Side-chain choices in a minibinder against SsrA-binding protein

A lysine projects from a helix near the N-terminus of SsrA-binding protein from Syntrophotalea carbinolica, offering a hydrocarbon stem to pack against and a positive tip to pair with. Beside it are a tyrosine and a histidine, and beyond them strands that mix hydrophobic and charged residues. This surface is the target of a 74-residue helical minibinder. All structures here are modeled, and every effect on binding is computed rather than measured.

Target sequence: MGIKIIANNKKAYHDYFIDEVLEAGMVLLGTEVKSLRLGKANLKDAFCRIMGGELYVNNLHISPYEFGNRENADPTRARKLLVHRAELDKLARKVDEKGLSLVPTKLYFKEGRVKIEIGIARGKKLHDKRQTLKSKEADREMARALRDRH

Starting binder sequence: MTDIEKLKILKKFVDEDPEKVFQLVMAVLFGFKDRVKAAGNEDDPEVKAETKKFIEIVNIVMLKIYEKEQEEKQ

This is the structural model for those sequences.
Amino acid sequence: MGIKIIANNKKAYHDYFIDEVLEAGMVLLGTEVKSLRLGKANLKDAFCRIMGGELYVNNLHISPYEFGNRENADPTRARKLLVHRAELDKLARKVDEKGLSLVPTKLYFKEGRVKIEIGIARGKKLHDKRQTLKSKEADREMARALRDRH
Amino acid sequence: MTDIEKLKILKKFVDEDPEKVFQLVMAVLFGFKDRVKAAGNEDDPEVKAETKKFIEIVNIVMLKIYEKEQEEKQ
Repeated sequence: MGIKIIANNKKAYHDYFIDEVLEAGMVLLGTEVKSLRLGKANLKDAFCRIMGGELYVNNLHISPYEFGNRENADPTRARKLLVHRAELDKLARKVDEKGLSLVPTKLYFKEGRVKIEIGIARGKKLHDKRQTLKSKEADREMARALRDRH
Repeated sequence: MTDIEKLKILKKFVDEDPEKVFQLVMAVLFGFKDRVKAAGNEDDPEVKAETKKFIEIVNIVMLKIYEKEQEEKQ
């Protein structure tokens, strides 16, 4: 199989019903890849957004690599995901039409490359309105975090 | 044995060994996705319906794993 799990977001299956999954690549710094080989990642509270016609993961924590010094980046910086254009277009339509959430479910090495699985998800029935409100608040925090303070 | 039947069997062992079941569920999930991709029929309505049923069972098993792991933390 050639797959090594780095991190998973099992809580996502508690918070959401995952309708579909999509595998994507990720644009990473060399120090980030080194940290991932040590298993130093956390998907709790991570989410994905389509911004400027590209797919990004936010709040994916990759710990600084101890020997990376000047090359280390913000542990939770937004990271561009690599998907085929046709897949991105389908994803964008689903998000736009139904207010679905994009939730990373697992991060893994596949044949030596880092991959991330994205769940296309809806909130659980009894709490849909509450989770939608919390998601909007998280969206506002994400937009603030992606911009510099100005 | 179908992938859905495998998942139903794995669900029965969550209480015994949730981490092992998680690993096996991942193997079944990746195998299913690879076969659908290799067949190139992802957009076929019957394949979509089967994929949806498969993912629904994955949701159920993964939730049970999560709940078991939360119990063990307490």

The binder's helix 2 runs from target Lys10 across the strands, while helix 3 lies along target Lys10, Tyr13, His14 and Phe17. Each variant makes one mutation in the parent, the best design so far, and is compared with it.

What does M26E, in binder helix 2, do?

Prediction: The mutation is predicted to strengthen binding. Binder Met26 rests against target Lys106, and glutamate keeps that contact while adding a salt bridge to the same lysine. Matching the charge probably outweighs the loss of packing between binder Met62 and target Lys10. This variant becomes the parent.

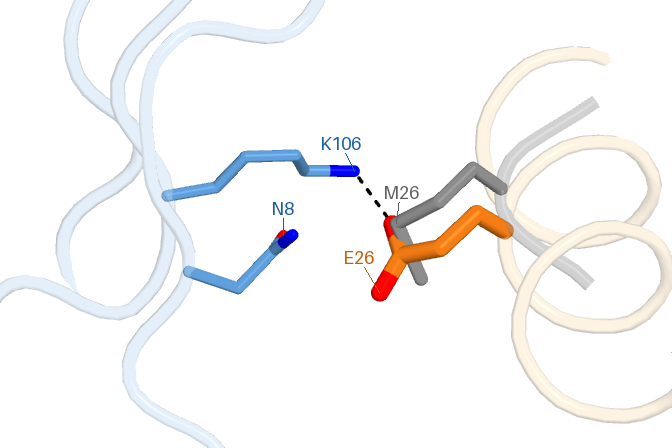
M26E beside target Asn8 and Lys106, with the old side chain gray, the new one orange and target residues blue. In every panel, a dashed line is a polar contact in that particular model; only those that persist from model to model count as bonds in the text.

How does F22K, one turn earlier in helix 2, fare?

Prediction: It is a far poorer predicted binder, and the parent stays. The ring of binder Phe22 lies against target Asn8 and Lys10, whereas the lysine variant cannot be placed reliably on the target. Losing the ring and bringing a positive charge near Lys10 may both contribute.

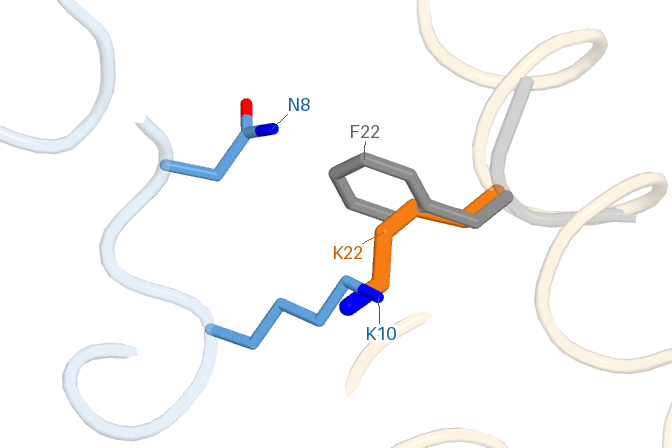
F22K with target Asn8 and Lys10.

What happens with F22V at the same position?

Prediction: Valine is predicted to weaken binding, so binder Phe22 remains. The smaller side chain still touches target Lys10 but no longer reaches Asn8, which now hydrogen-bonds to binder Glu26. Binder Lys33 also leaves target Val21. Valine seems too small to replace the ring's broad surface.

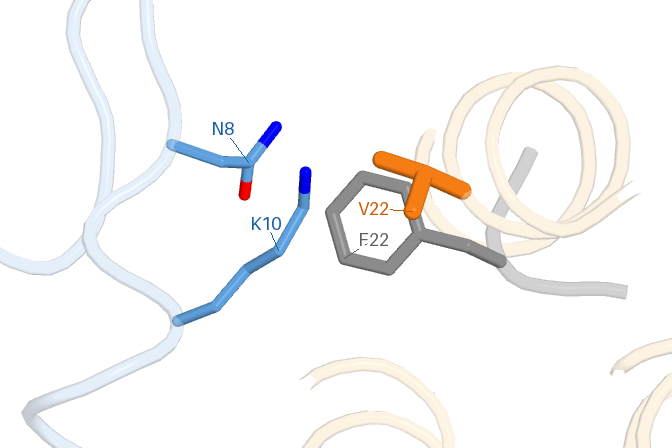
F22V near target Asn8 and Lys10.

What is the effect of Y66R, in helix 3?

Prediction: Binding is predicted to weaken greatly, and the mutation is dropped. Binder Tyr66 nestles against target Lys10, Lys11 and His14; with arginine, no dependable bound arrangement emerges. An aromatic ring can lie along lysine stems without adding charge, whereas arginine is probably repelled by their tips.

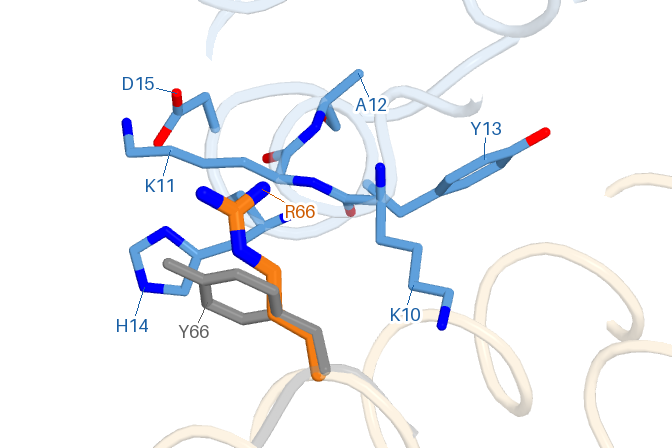
Y66R alongside target Lys10, Lys11, Tyr13 and His14.

How does N59Q, which lengthens an amide side chain in helix 3, compare?

Prediction: This is a much poorer predicted binder and is set aside. Binder Asn59 contacts target Tyr13, Phe17 and Ile18 and hydrogen-bonds to the Ile18 backbone. Glutamine keeps that bond and adds others to the backbone of target Tyr13 and Tyr16, but stops packing against Ile18. The contacts do not readily explain so large a drop, though the shorter asparagine may simply fit better.

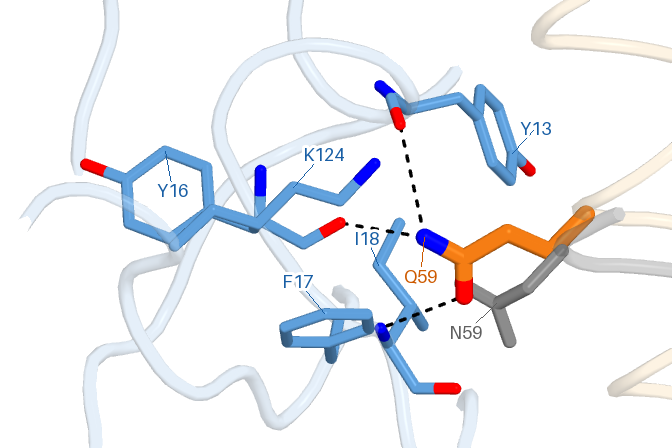
N59Q among target Tyr13, Tyr16, Phe17 and Ile18.

What follows from F30K, in helix 2?

Prediction: The change is predicted to weaken binding sharply, so the parent stands. Binder Phe30 covers a patch on the strands formed by target Ile3, Ile5, Lys106 and Tyr108. The variant has no trustworthy placement, plausibly because lysine covers this largely nonpolar patch badly and brings a like charge toward Lys106.

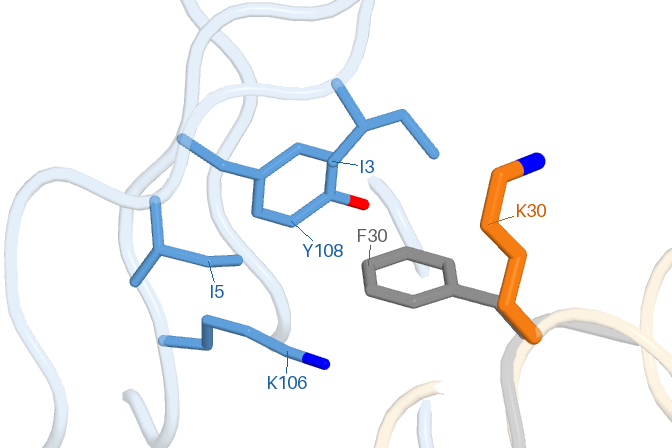
F30K with target Ile3, Ile5, Lys106 and Tyr108.

What does E56I do in helix 3?

Prediction: It makes a poorer predicted binder and is not kept. Binder Glu56 leans on target Phe17, which isoleucine only grazes. The binder shifts, gaining among other contacts a salt bridge from its own Lys11 to target Asp139. However, binder Glu19 and Phe22 let go of target Lys10, and binder Glu26 stops packing against target Lys106. A more hydrophobic residue does not necessarily pack better against an aromatic neighbor.

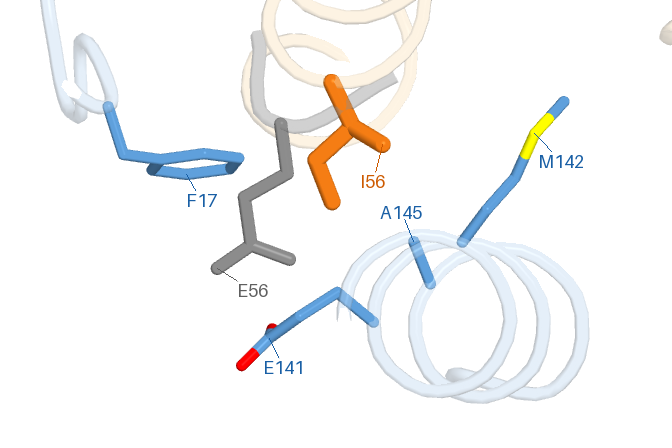
E56I with target Phe17, Glu141, Met142 and Ala145.

How does F22I, in helix 2, turn out?

Prediction: Isoleucine is predicted to weaken binding, leaving the parent unchanged. It holds neither of the ring's contacts with target Asn8 and Lys10, and binder Glu19 loses its salt bridge to Lys10. Taken with lysine and valine, this suggests that the position needs the ring's shape and reach as well as its hydrophobicity.

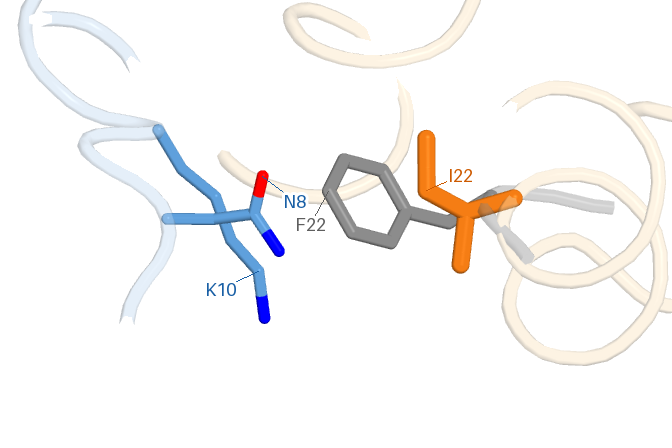
F22I beside target Asn8 and Lys10.

What about E19W, early in helix 2?

Prediction: The variant is a far poorer predicted binder, so binder Glu19 stays. Its salt bridge to target Lys10 gives way to a tryptophan that merely brushes Asn8 and Lys10. The binder moves, gaining some helix 3 packing while its Phe22, Glu26 and Lys33 all lose packing. The charge pair may help hold helix 2 in place.

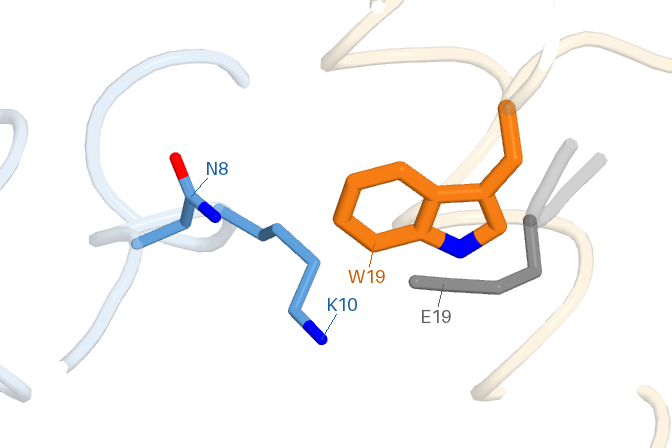
E19W near target Asn8 and Lys10.

What happens when E69D shortens an acidic side chain in helix 3?

Prediction: It is predicted to weaken binding greatly and is discarded. Binder Glu69 both lies along target Lys10 and pairs with its charge; aspartate keeps only the salt bridge. The binder shifts and, despite new contacts elsewhere, its Phe22 comes off Lys10. Glutamate's extra carbon appears to matter for fitting around this lysine.

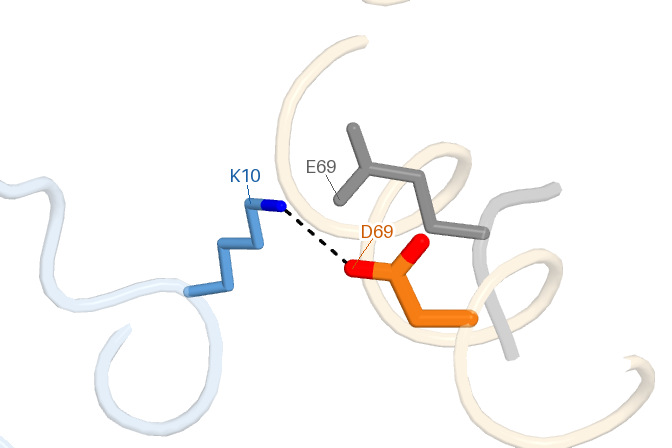
E69D with target Lys10.

How does Y66L, in helix 3, fare?

Prediction: Leucine gives a much poorer predicted binder, and binder Tyr66 is retained. The parent's packing against target Lys10, Lys11 and His14 is replaced by an uncertain placement of the whole binder. Since leucine is neutral, repulsion cannot explain both this result and the arginine one. Loss of the tyrosine's flat ring, perhaps with its hydroxyl, is the likelier common cause.

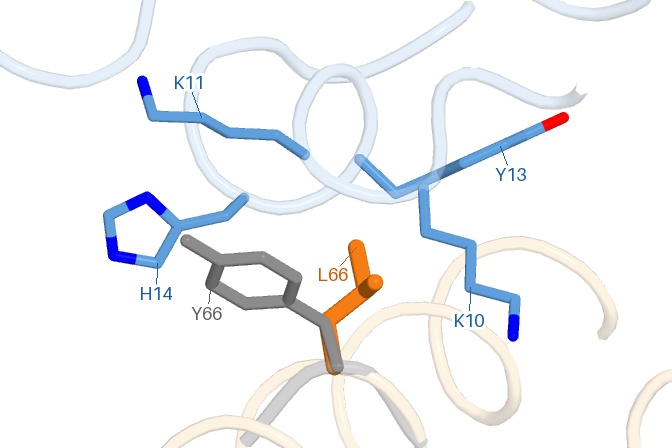
Y66L among target Lys10, Lys11, Tyr13 and His14.

What is the effect of N59H, in the same helix?

Prediction: Histidine is predicted to weaken binding severely and is not adopted. Like glutamine, it hydrogen-bonds to the backbone of target Tyr13, Tyr16 and Ile18 while giving up asparagine's packing on Ile18. The binder also shifts, perhaps to accommodate the larger side chain. Added hydrogen bonds are no guarantee of a better fit.

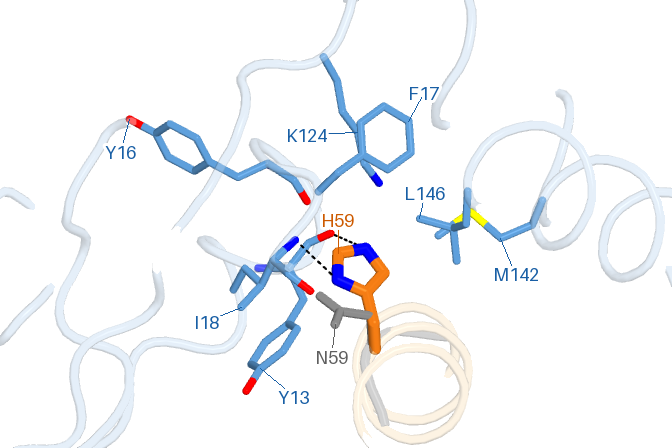
N59H beside target Tyr13, Tyr16, Phe17 and Ile18.

What does N59M do at that position?

Prediction: The result is a far poorer predicted binder, so binder Asn59 remains. Methionine lacks the amide that bonds to the target Ile18 backbone, and no convincing complex forms in the model. Glutamine, histidine and methionine are all larger than asparagine, which suggests a site suited to a compact polar group.

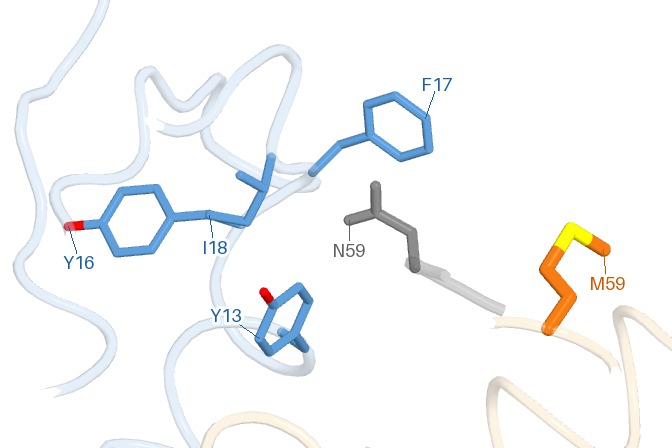
N59M with target Tyr13, Tyr16, Phe17 and Ile18.

How does K33R, in helix 2, compare?

Prediction: This variant is a better predicted binder and becomes the parent, carrying M26E with it. Binder Lys33 touches target Val21 and pairs with Glu117. Arginine keeps both and adds a salt bridge to target Glu23 and a hydrogen bond to Tyr108, while binder Val58 settles against target Tyr13. The broad guanidinium group can serve several partners at once, apparently enough to offset the nearby positive charge of target Lys110.

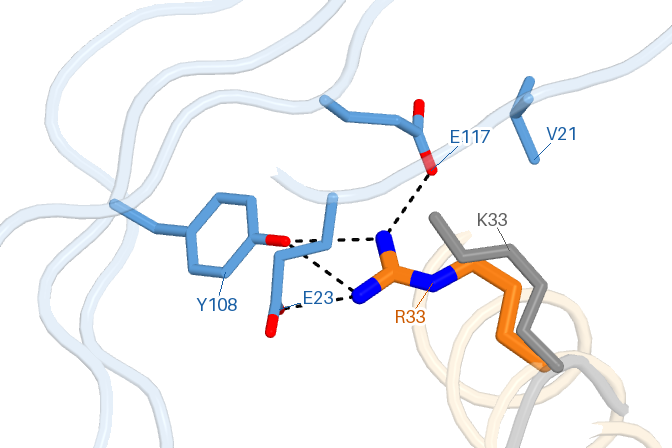
K33R among target Val21, Glu23, Tyr108 and Glu117.

What follows from L29F, one turn away in helix 2?

Prediction: Predicted binding is essentially unchanged, and the parent keeps Leu29. That leucine only skims target Tyr13, Val21, Lys106 and Glu117, whereas phenylalanine presses against Val21 and Glu117. In exchange, binder Arg33 loses target Val21 and binder Ile55 loses target Asp19, so the gains and losses may cancel.

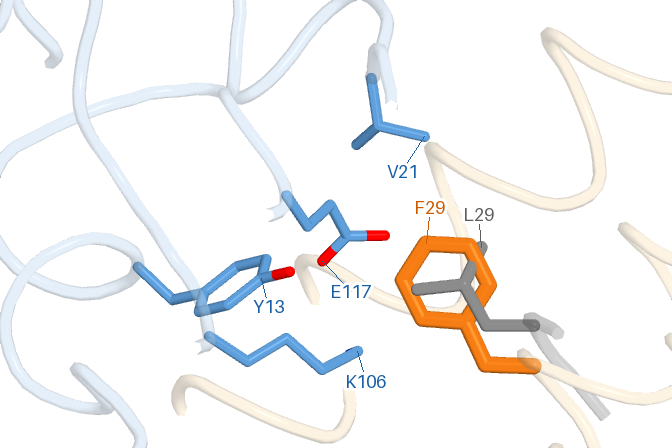
L29F with target Tyr13, Val21, Lys106 and Glu117.

What happens with V61A, in helix 3?

Prediction: Alanine is predicted to weaken binding and is not carried forward. Neither residue makes a lasting contact with the target, yet the binder shifts. Its Met62 gains packing, but its Phe22 leaves target Lys10 and its Arg33 loses target Val21 and Glu23. Valine may act indirectly by supporting the binder's own helix packing.

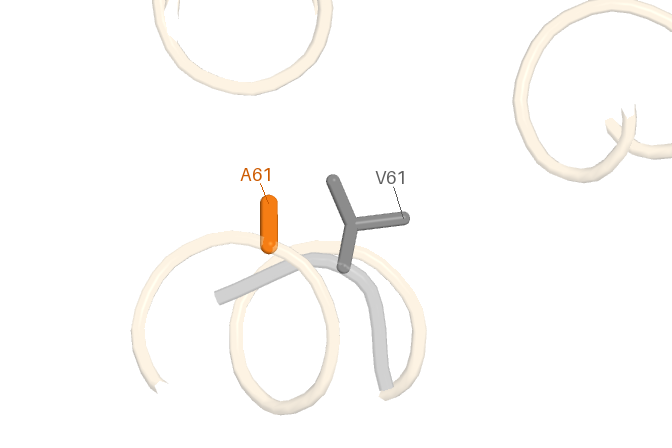
V61A, with no target residue close enough to draw.

How does E67L, further along helix 3, turn out?

Prediction: It is about as good a predicted binder as the parent, which stays. Binder Glu67 has no stable partner on the target, and leucine makes only glancing contact with target His14. The position seems too peripheral for this swap to matter.

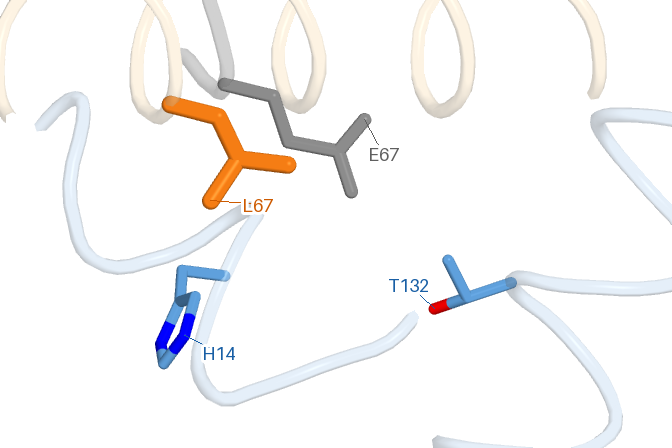
E67L near target His14 and Thr132.

What does D43A do in the loop between helices 2 and 3?

Prediction: The mutation is predicted to weaken binding and is dropped. Binder Asp43 pairs with target Lys90 in the starting design, but it has no persistent target contact in the parent, and neither does alanine. Even so, the binder shifts, with its Phe22 losing target Lys10 and its Arg33 losing target Val21 and Glu23, while some packing is gained elsewhere. Local contacts do not explain this; an effect on the loop's shape is possible.

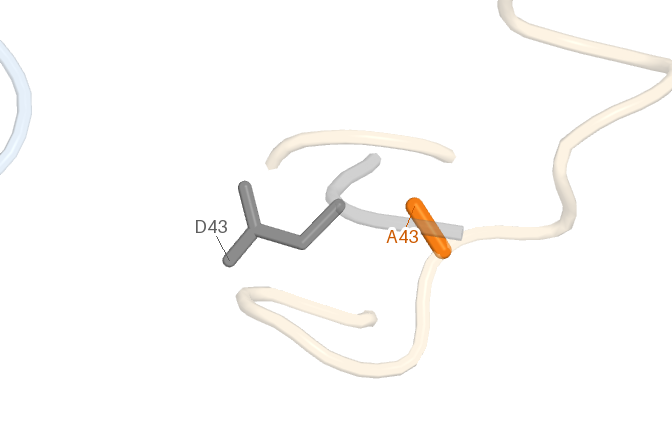
D43A, with no target residue near enough to show.

The best design overall combines M26E and K33R. It is a far better predicted binder than the starting design, and its interface is modeled with confidence.

Final binder sequence: MTDIEKLKILKKFVDEDPEKVFQLVEAVLFGFRDRVKAAGNEDDPEVKAETKKFIEIVNIVMLKIYEKEQEEKQ

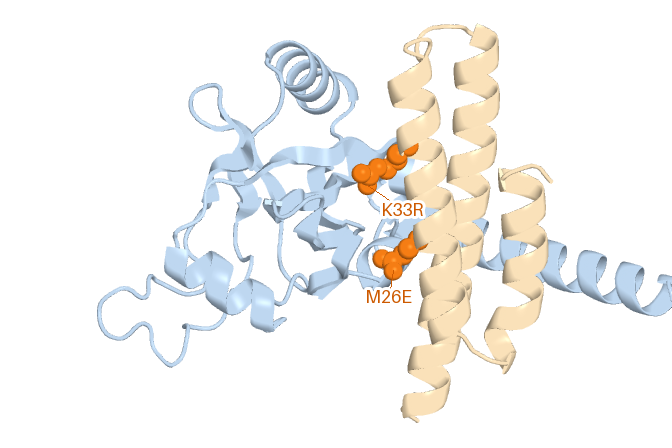
The whole final complex, with the target pale blue, the binder pale orange and the side chains that differ from the start as orange spheres.

The predictions favor a binder that surrounds target Lys10 with aromatic rings and acids. Binder Phe22 and Tyr66 supply the rings, with Tyr66 also covering target Lys11 and His14, and binder Glu69 supplies both charge and reach. Binder Glu19 is preferred to tryptophan, although its salt bridge is not among the final design's contacts. At the backbone of target Ile18, the favored partner is the small amide of binder Asn59.

Across the strands, the predictions favor an acid at binder position 26 for target Lys106, phenylalanine at 30 for the patch around target Ile3, Ile5 and Tyr108, and arginine at 33 for target Glu23 and Glu117. They argue against replacing the interface rings with the basic or aliphatic residues tried, enlarging binder Asn59, shortening Glu69 or putting isoleucine in place of Glu56. They also disfavor trimming binder Val61 or Asp43 to alanine, since residues without a steady target contact can still affect how the binder sits.